Nanobody design against a putative death-on-curing protein

The target is a putative death-on-curing protein from Bacillales, possibly a single domain of it. The site is a mostly helical surface combining hydrophobic and acidic side chains.

Target sequence: MVYYLTAEEIIFLHYTIMEMYDDAEQAGIKFPDKFAWMLERPKTKLFGEEQFPSIIEKACCYYHSIATGHIFHNGNKRTALAVFVTFLDLNGYELTMTNKEAEDFTVYLAEDAKFRGNDCIQHLVRELKDYIRPIQKQKE

Starting nanobody, a 116-residue VHH: QVQLQESGGGLVQAGGSLRLSCAASGNTNRTFYYGWYRQAPGKEREFVAGILATLTIYADSVKGRFTISRDNAKNTVYLQMNSLKPEDTAVYYCAALFHGRDSAYWGQGTQVTVSS

Predicted structure:
Amino acid sequence: MVYYLTAEEIIFLHYTIMEMYDDAEQAGIKFPDKFAWMLERPKTKLFGEEQFPSIIEKACCYYHSIATGHIFHNGNKRTALAVFVTFLDLNGYELTMTNKEAEDFTVYLAEDAKFRGNDCIQHLVRELKDYIRPIQKQKE
Amino acid sequence: QVQLQESGGGLVQAGGSLRLSCAASGNTNRTFYYGWYRQAPGKEREFVAGILATLTIYADSVKGRFTISRDNAKNTVYLQMNSLKPEDTAVYYCAALFHGRDSAYWGQGTQVTVSS
């Protein structure tokens, strides 16, 4: 069973992240249609078949959509990383990067042209898979 | 009905250390955020430290002195406070967000007093 993030949870994460960096006045959704698409992208089905069946692929959908989509007025990269690691954790995975490595990778994701075409999720999964591992802890 | 209970506050001399704990109890879902906040007399509540999975974030005023950590098996988050200063004197609150809930839950607070 996949634990998807709700609109309310993602909005909460966004505002919390913006508060932590003392940028709360620049928080908020800039493009509501892109926000709505980001929520549905990991659930995409064509002819009844999931297009992103693995947890890692679904996590990368959130990560990519938020980091590159300019969904929020500000804090897109920070929010993208927060949503990414939160989704992984809820679904039994963890990112093994340090904070610095993850922050640098998020900038790379937002800026590099390889993530702006068809197969962008496949490229992202390929680069991240060795840094994502199952959690061995019990469910909280 | 989720409850958060802080403990570990008290009186300590400047340069000393304290460890705060926040235990979550009740009908809890998976936790995806814990945070520590503080409120000094006459000031607004401010962010101190937060943890999202393995990602830790600290206010500039506490970086290098405070460490947040969590124990998922115990539904508990900790704040290790070292090199305490009089300006760290405040009521410390924990907050948590649980998957499937619409708002953050807050503890009642624990007093930390740092004497010079």

Every structure and binding outcome here is computed rather than measured. Numbering is sequential along each chain and follows no antibody scheme. Each step makes substitutions in the incumbent, the best binder so far, and is judged against it.

Step 1. Does the binder gain or lose affinity with L52→W in CDR2 and R101→G in CDR3? Prediction: it loses affinity. L52 rests against target L13 and A82, whereas tryptophan lies against I17 and M20 instead, perhaps too bulky for the original spot. Position 101 only grazes target E9 either way, though its effect cannot be separated.

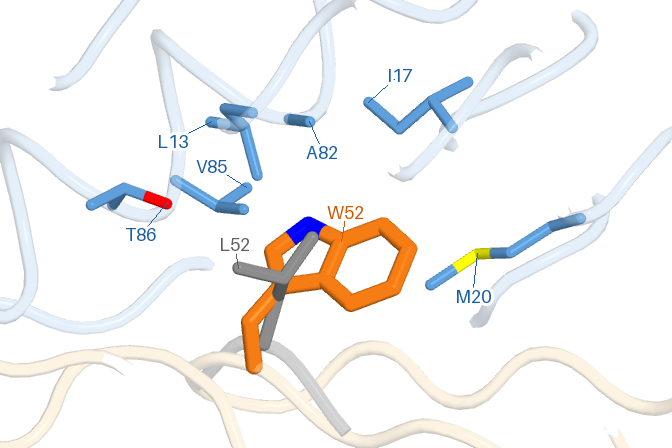
L52→W near target L13, I17, M20 and A82, with the old side chain gray, the new one orange and target residues blue. These views use one predicted model apiece and draw its polar contacts as dashes; the description keeps to bonds found in a majority of the models.

Step 2. Tighter or looser binding after A53→P in CDR2? Prediction: much looser. Alanine fits against target V85 and D89; proline keeps only D89, although binder Y33 gains target F12. Proline restricts the backbone and removes its amide hydrogen, so it may distort a closely fitted loop.

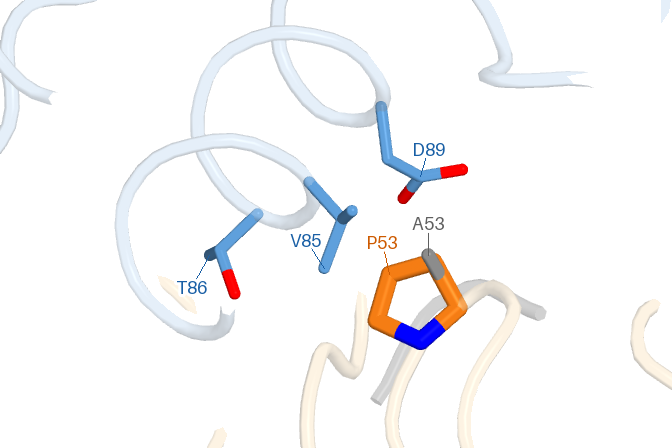
A53→P beside target V85, T86 and D89.

Step 3. If you try I57→V in CDR2 with L97→Y in CDR3, what do you anticipate for binding? Prediction: an improvement, so both carry forward. Valine keeps isoleucine's contacts with target M20 and Y21, and tyrosine keeps leucine's with F12. Binder F32 and Y33 now reach F12 too, while A104 leaves it and L55 leaves target N99. An aromatic cluster around F12 may help, but neither substitution is tested alone.

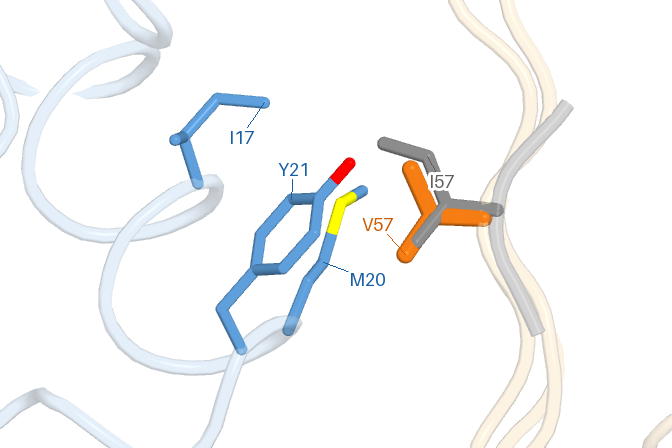
I57→V beside target I17, M20 and Y21.

Step 4. Is the variant with R30→K in CDR1, L52→I and R101→L a stronger binder or a weaker one? Prediction: stronger, and it becomes the incumbent. Lysine gives up target Y3, stays against L90 and hydrogen-bonds to its backbone. Isoleucine trades target A82 for I17 and M20 while keeping L13, plausibly a better fit to this hydrophobic patch. Position 101 has no lasting contact before or after. The credit belongs to the set.

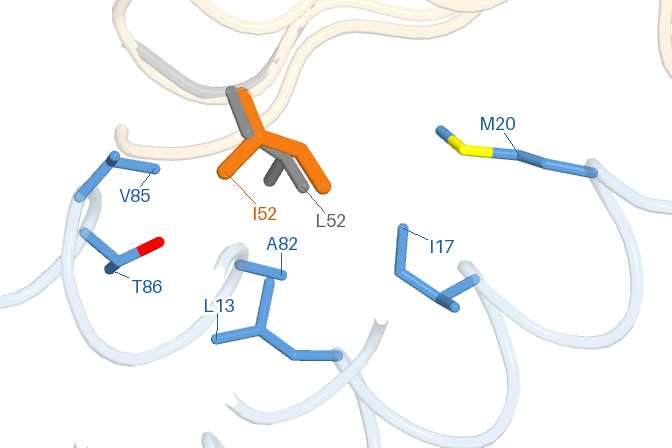
L52→I among target L13, I17, M20 and A82.

Step 5. Is affinity gained or lost with L55→F and T56→V in CDR2, plus Y97→S? Prediction: it is lost. Position 55 shifts from target A82 to L81 and N99. Valine retains the backbone hydrogen bond to target N99, which needs no particular side chain. Serine still touches target F12 but loses tyrosine's contact with E9, and binder F32 leaves target L90. Any of these losses could matter.

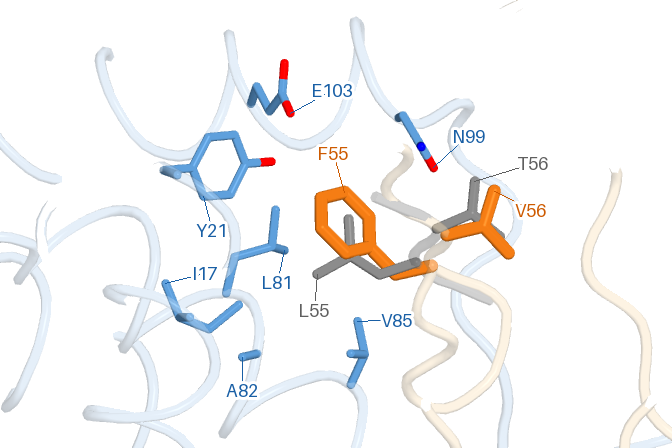
L55→F and T56→V near target L81, A82 and N99.

Step 6. Tighter or looser after Y33→D in CDR1 and L55→Y? Prediction: looser. Y55 keeps target A82, adds I17 and L81, and hydrogen-bonds to Y21. But Y33 covers target F12, T16 and M20, while aspartate merely brushes L13 and T86, and binder F32 loses E9, F12 and L13. Replacing a ring with a charge on this largely nonpolar surface probably outweighs the additions.

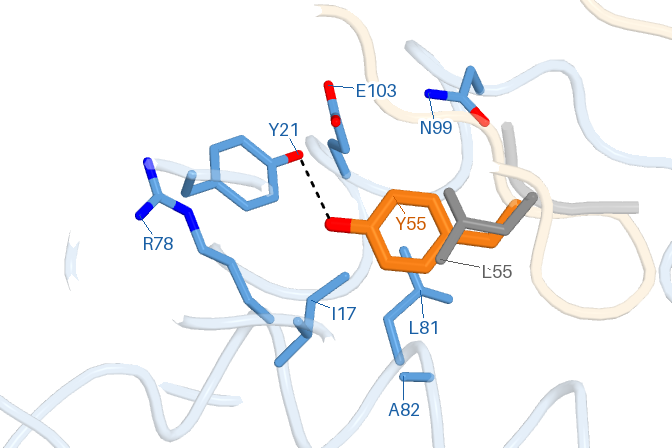
L55→Y near target I17, Y21, L81 and A82.

Step 7. What should F32→N in CDR1 and H99→V in CDR3 do to binding? Prediction: a steep decline. F32 spans target E9, F12, L13, T86 and L90; the small, polar asparagine hardly reaches T86. Valine keeps target Y3 and L90 but cannot form histidine's hydrogen bond to E9. Hydrophobic cover and a polar anchor vanish together, and both may contribute.

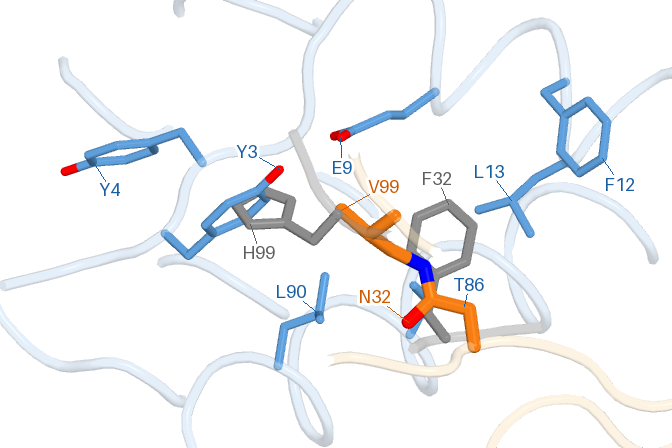
F32→N and H99→V near target Y3, E9, F12, L13, T86 and L90.

Step 8. A stronger or a weaker binder with F98→M and D102→E, both in CDR3? Prediction: neither, and the incumbent stays. Either residue at 98 only skims target E9. D102 scarcely meets target T6 and E8; the longer glutamate touches E9 but brings its negative charge near E8 and E9. Contact and repulsion may cancel.

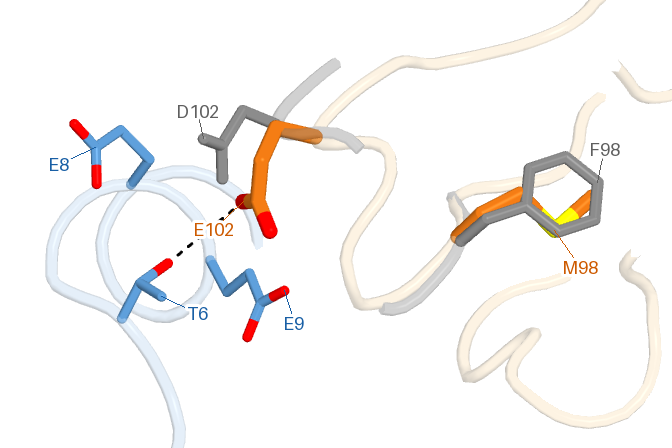
F98→M and D102→E near target T6, E8 and E9.

Step 9. Does F32→L gain or lose affinity? Prediction: it gains, and L32 joins the incumbent. Leucine keeps target E9, T86 and L90 but releases F12 and L13, while binder H99 loses target Y3 and A104 loses F12. These thinner contacts do not explain the gain. Perhaps leucine stays hydrophobic while fitting more easily than a rigid ring.

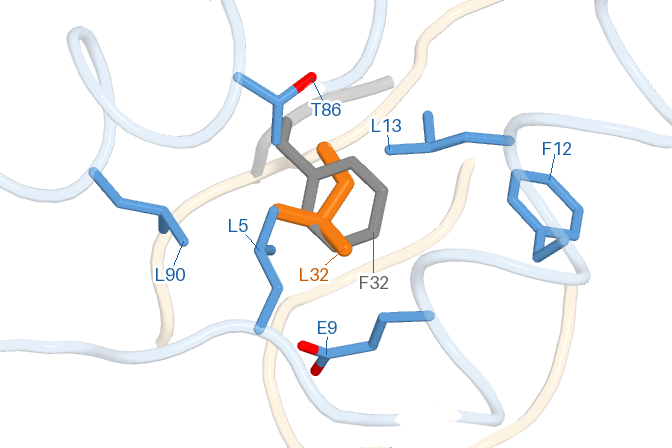
F32→L among target E9, F12, L13, T86 and L90.

Step 10. Tighter or looser with L32→V and V57→T? Prediction: neither, really, so both are set aside. V32 keeps target T86 and exchanges E9 and L90 for L13. Threonine, shaped like valine, still meets target M20 and Y21. Binder K30 gains target Y3, while L55 loses A82 and T56 loses a hydrogen bond to N99. These conservative replacements seem tolerated together.

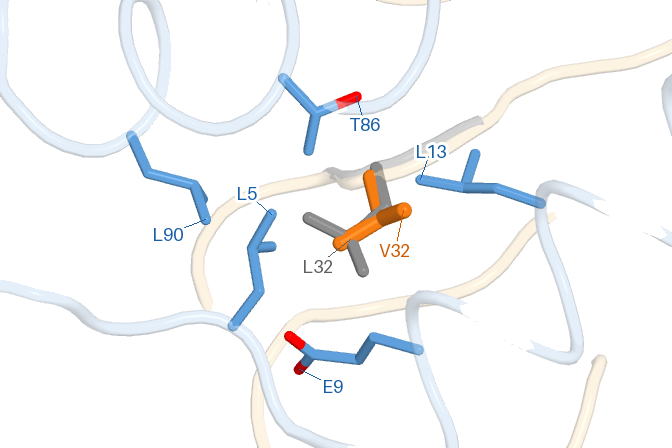
L32→V near target E9, L13, T86 and L90.

Step 11. What do you expect for binding from T31→P and Y34→S in CDR1, with D102→P? Prediction: essentially no change. Position 31 remains at the fringe of target D89, 34 has no stable contact either way, and 102 loses a faint touch on E8. Despite small shifts elsewhere, these side chains probably contribute little. None is kept.

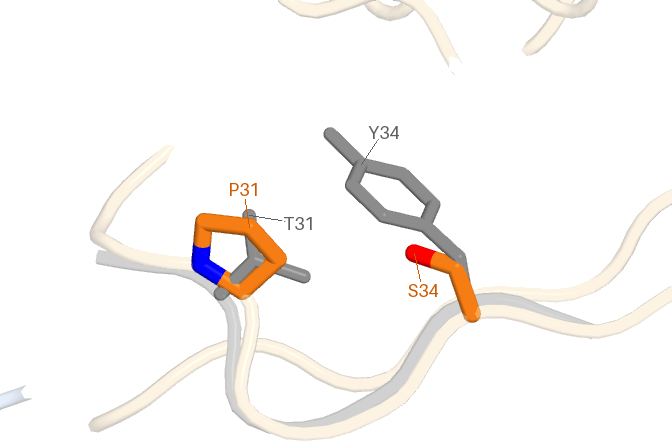
T31→P and Y34→S, with no target residue near enough to draw.

Step 12. Stronger or weaker with Y33→G, I52→S and, in CDR3, G100→S? Prediction: far weaker. The variant cannot be placed reliably on the target, so its contacts are unknown. In the incumbent, Y33 and I52 cover target F12, L13, T16, I17 and M20, and the G100 backbone hydrogen-bonds to E9. Stripping away both large hydrophobic side chains is a likely cause.

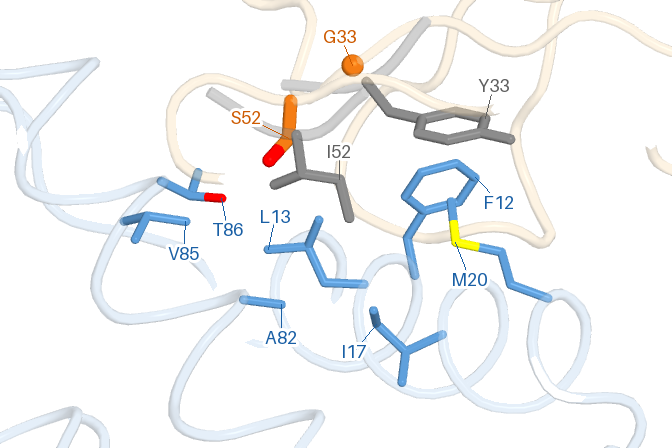
Y33→G and I52→S, laid onto the earlier design's pose near target F12, L13, I17 and M20.

Step 13. Is affinity gained or lost with L32→F, Y97→H and G100→S? Prediction: it is lost. Phenylalanine recovers target F12 and L13 but gives up L90. Histidine stays against target F12, and serine preserves the backbone bond to E9. Reversing step 9 could account for the decline, though the other substitutions may add to it.

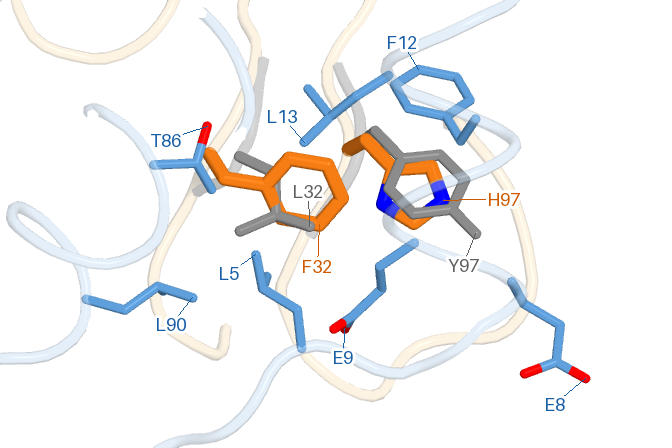
L32→F and Y97→H near target E9, F12, L13 and L90.

Step 14. Tighter or looser after I52→V, A53→Y and G100→N? Prediction: much looser. Valine keeps target L13 but loses I17 and M20. Tyrosine retains target V85 and D89, reaches E94 and hydrogen-bonds to the L95 backbone. Asparagine keeps the backbone bond to target E9. Binder T56 loses its bonds to target N99, whose backbone-mediated link passes to binder T54. The bulky tyrosine may displace CDR2 just as valine weakens its hydrophobic grip.

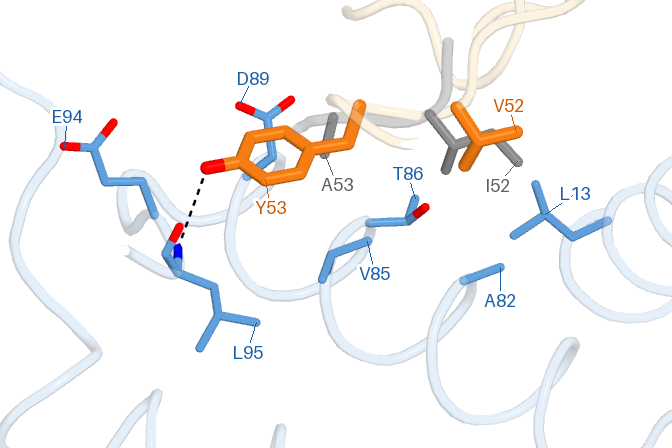
I52→V and A53→Y near target L13, V85, D89, E94 and L95.

Step 15. What would you anticipate for binding from Y97→K? Prediction: essentially no change, so tyrosine stays. Lysine also lies against target F12 and adds a salt bridge to E8. The cost of taking water from those charges may offset their attraction. Evidently this position can do without a ring.

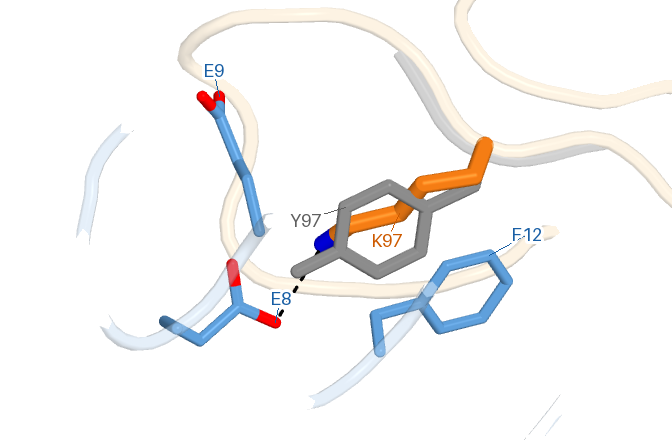
Y97→K beside target E8, E9 and F12.

Step 16. Stronger or weaker with T31→P, D102→P and, in CDR3, S103→D? Prediction: neither, and the incumbent remains. Position 31 still grazes target D89, 102 drifts from E8, and 103 has no persistent contact before or after. As in step 11, these peripheral positions appear permissive.

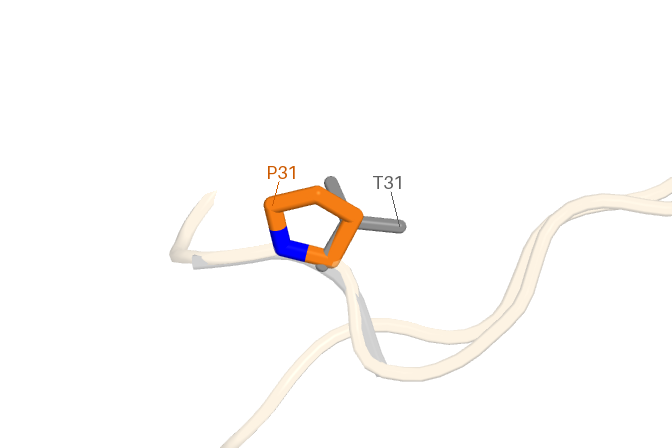
T31→P, with no target residue close enough to show.

Step 17. Do L55→S and D102→A gain or lose affinity? Prediction: they lose it. Leucine rests on target A82, whereas serine only brushes N99. Alanine drops a marginal contact with target E8, and binder L32 gains L5. Since other replacements at 102 appear tolerated, the missing leucine is the likelier cause.

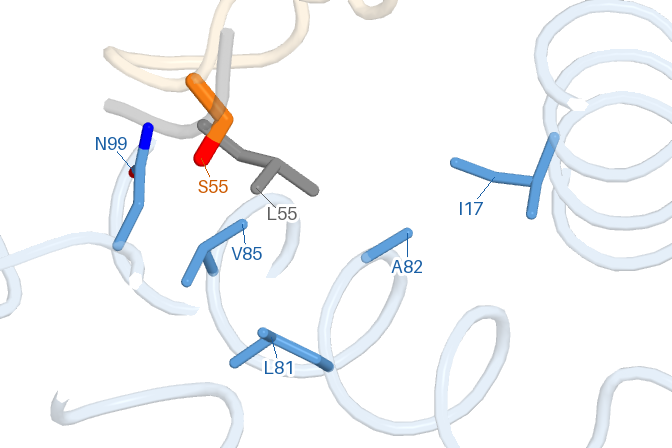
L55→S near target L81, A82 and N99.

The best design overall is the incumbent from step 9, carrying R30→K, F32→L, L52→I, I57→V, L97→Y and R101→L. It is predicted to bind far better than the start, with a confidently modelled interface.

Final sequence: QVQLQESGGGLVQAGGSLRLSCAASGNTNKTLYYGWYRQAPGKEREFVAGIIATLTVYADSVKGRFTISRDNAKNTVYLQMNSLKPEDTAVYYCAAYFHGLDSAYWGQGTQVTVSS

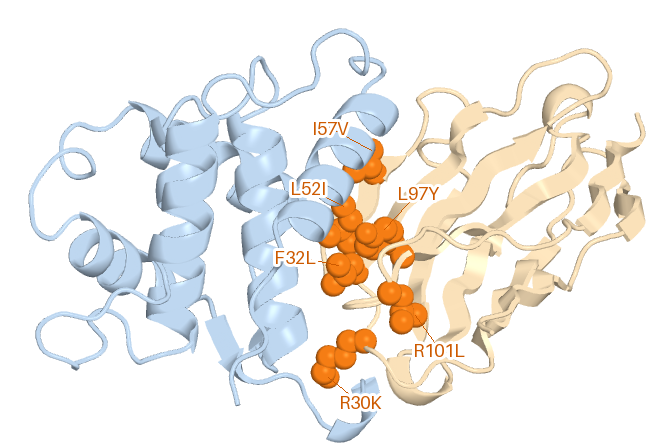
The whole final complex, with the target pale blue, the binder pale orange and side chains that differ from the start as orange spheres.

What does this target want? The predictions favor hydrophobic cover of its F12, L13, I17, M20 and Y21, supplied by binder Y33, I52, V57, Y97 and framework F47. They prefer leucine to phenylalanine at binder 32, against target T86 and L90. They also favor small A53 against target V85 and medium-sized L55 against A82, although alternatives at 55 appear only alongside other substitutions.

The modelled polar anchors are binder H99 and the G100 backbone to target E9, binder T56 to target N99, and a salt bridge from framework R70 to target D89. Binder 31, 34, 98, 102 and 103 appear flexible in choice, and 97 accepts lysine.

The predictions argue against proline at 53 and, less certainly because substitutions come in groups, bulk at 53, tryptophan or a shorter residue at 52, small polar residues at 32, 33 or 55, and replacing H99 or G100. Extra contacts alone do not ensure better predicted binding.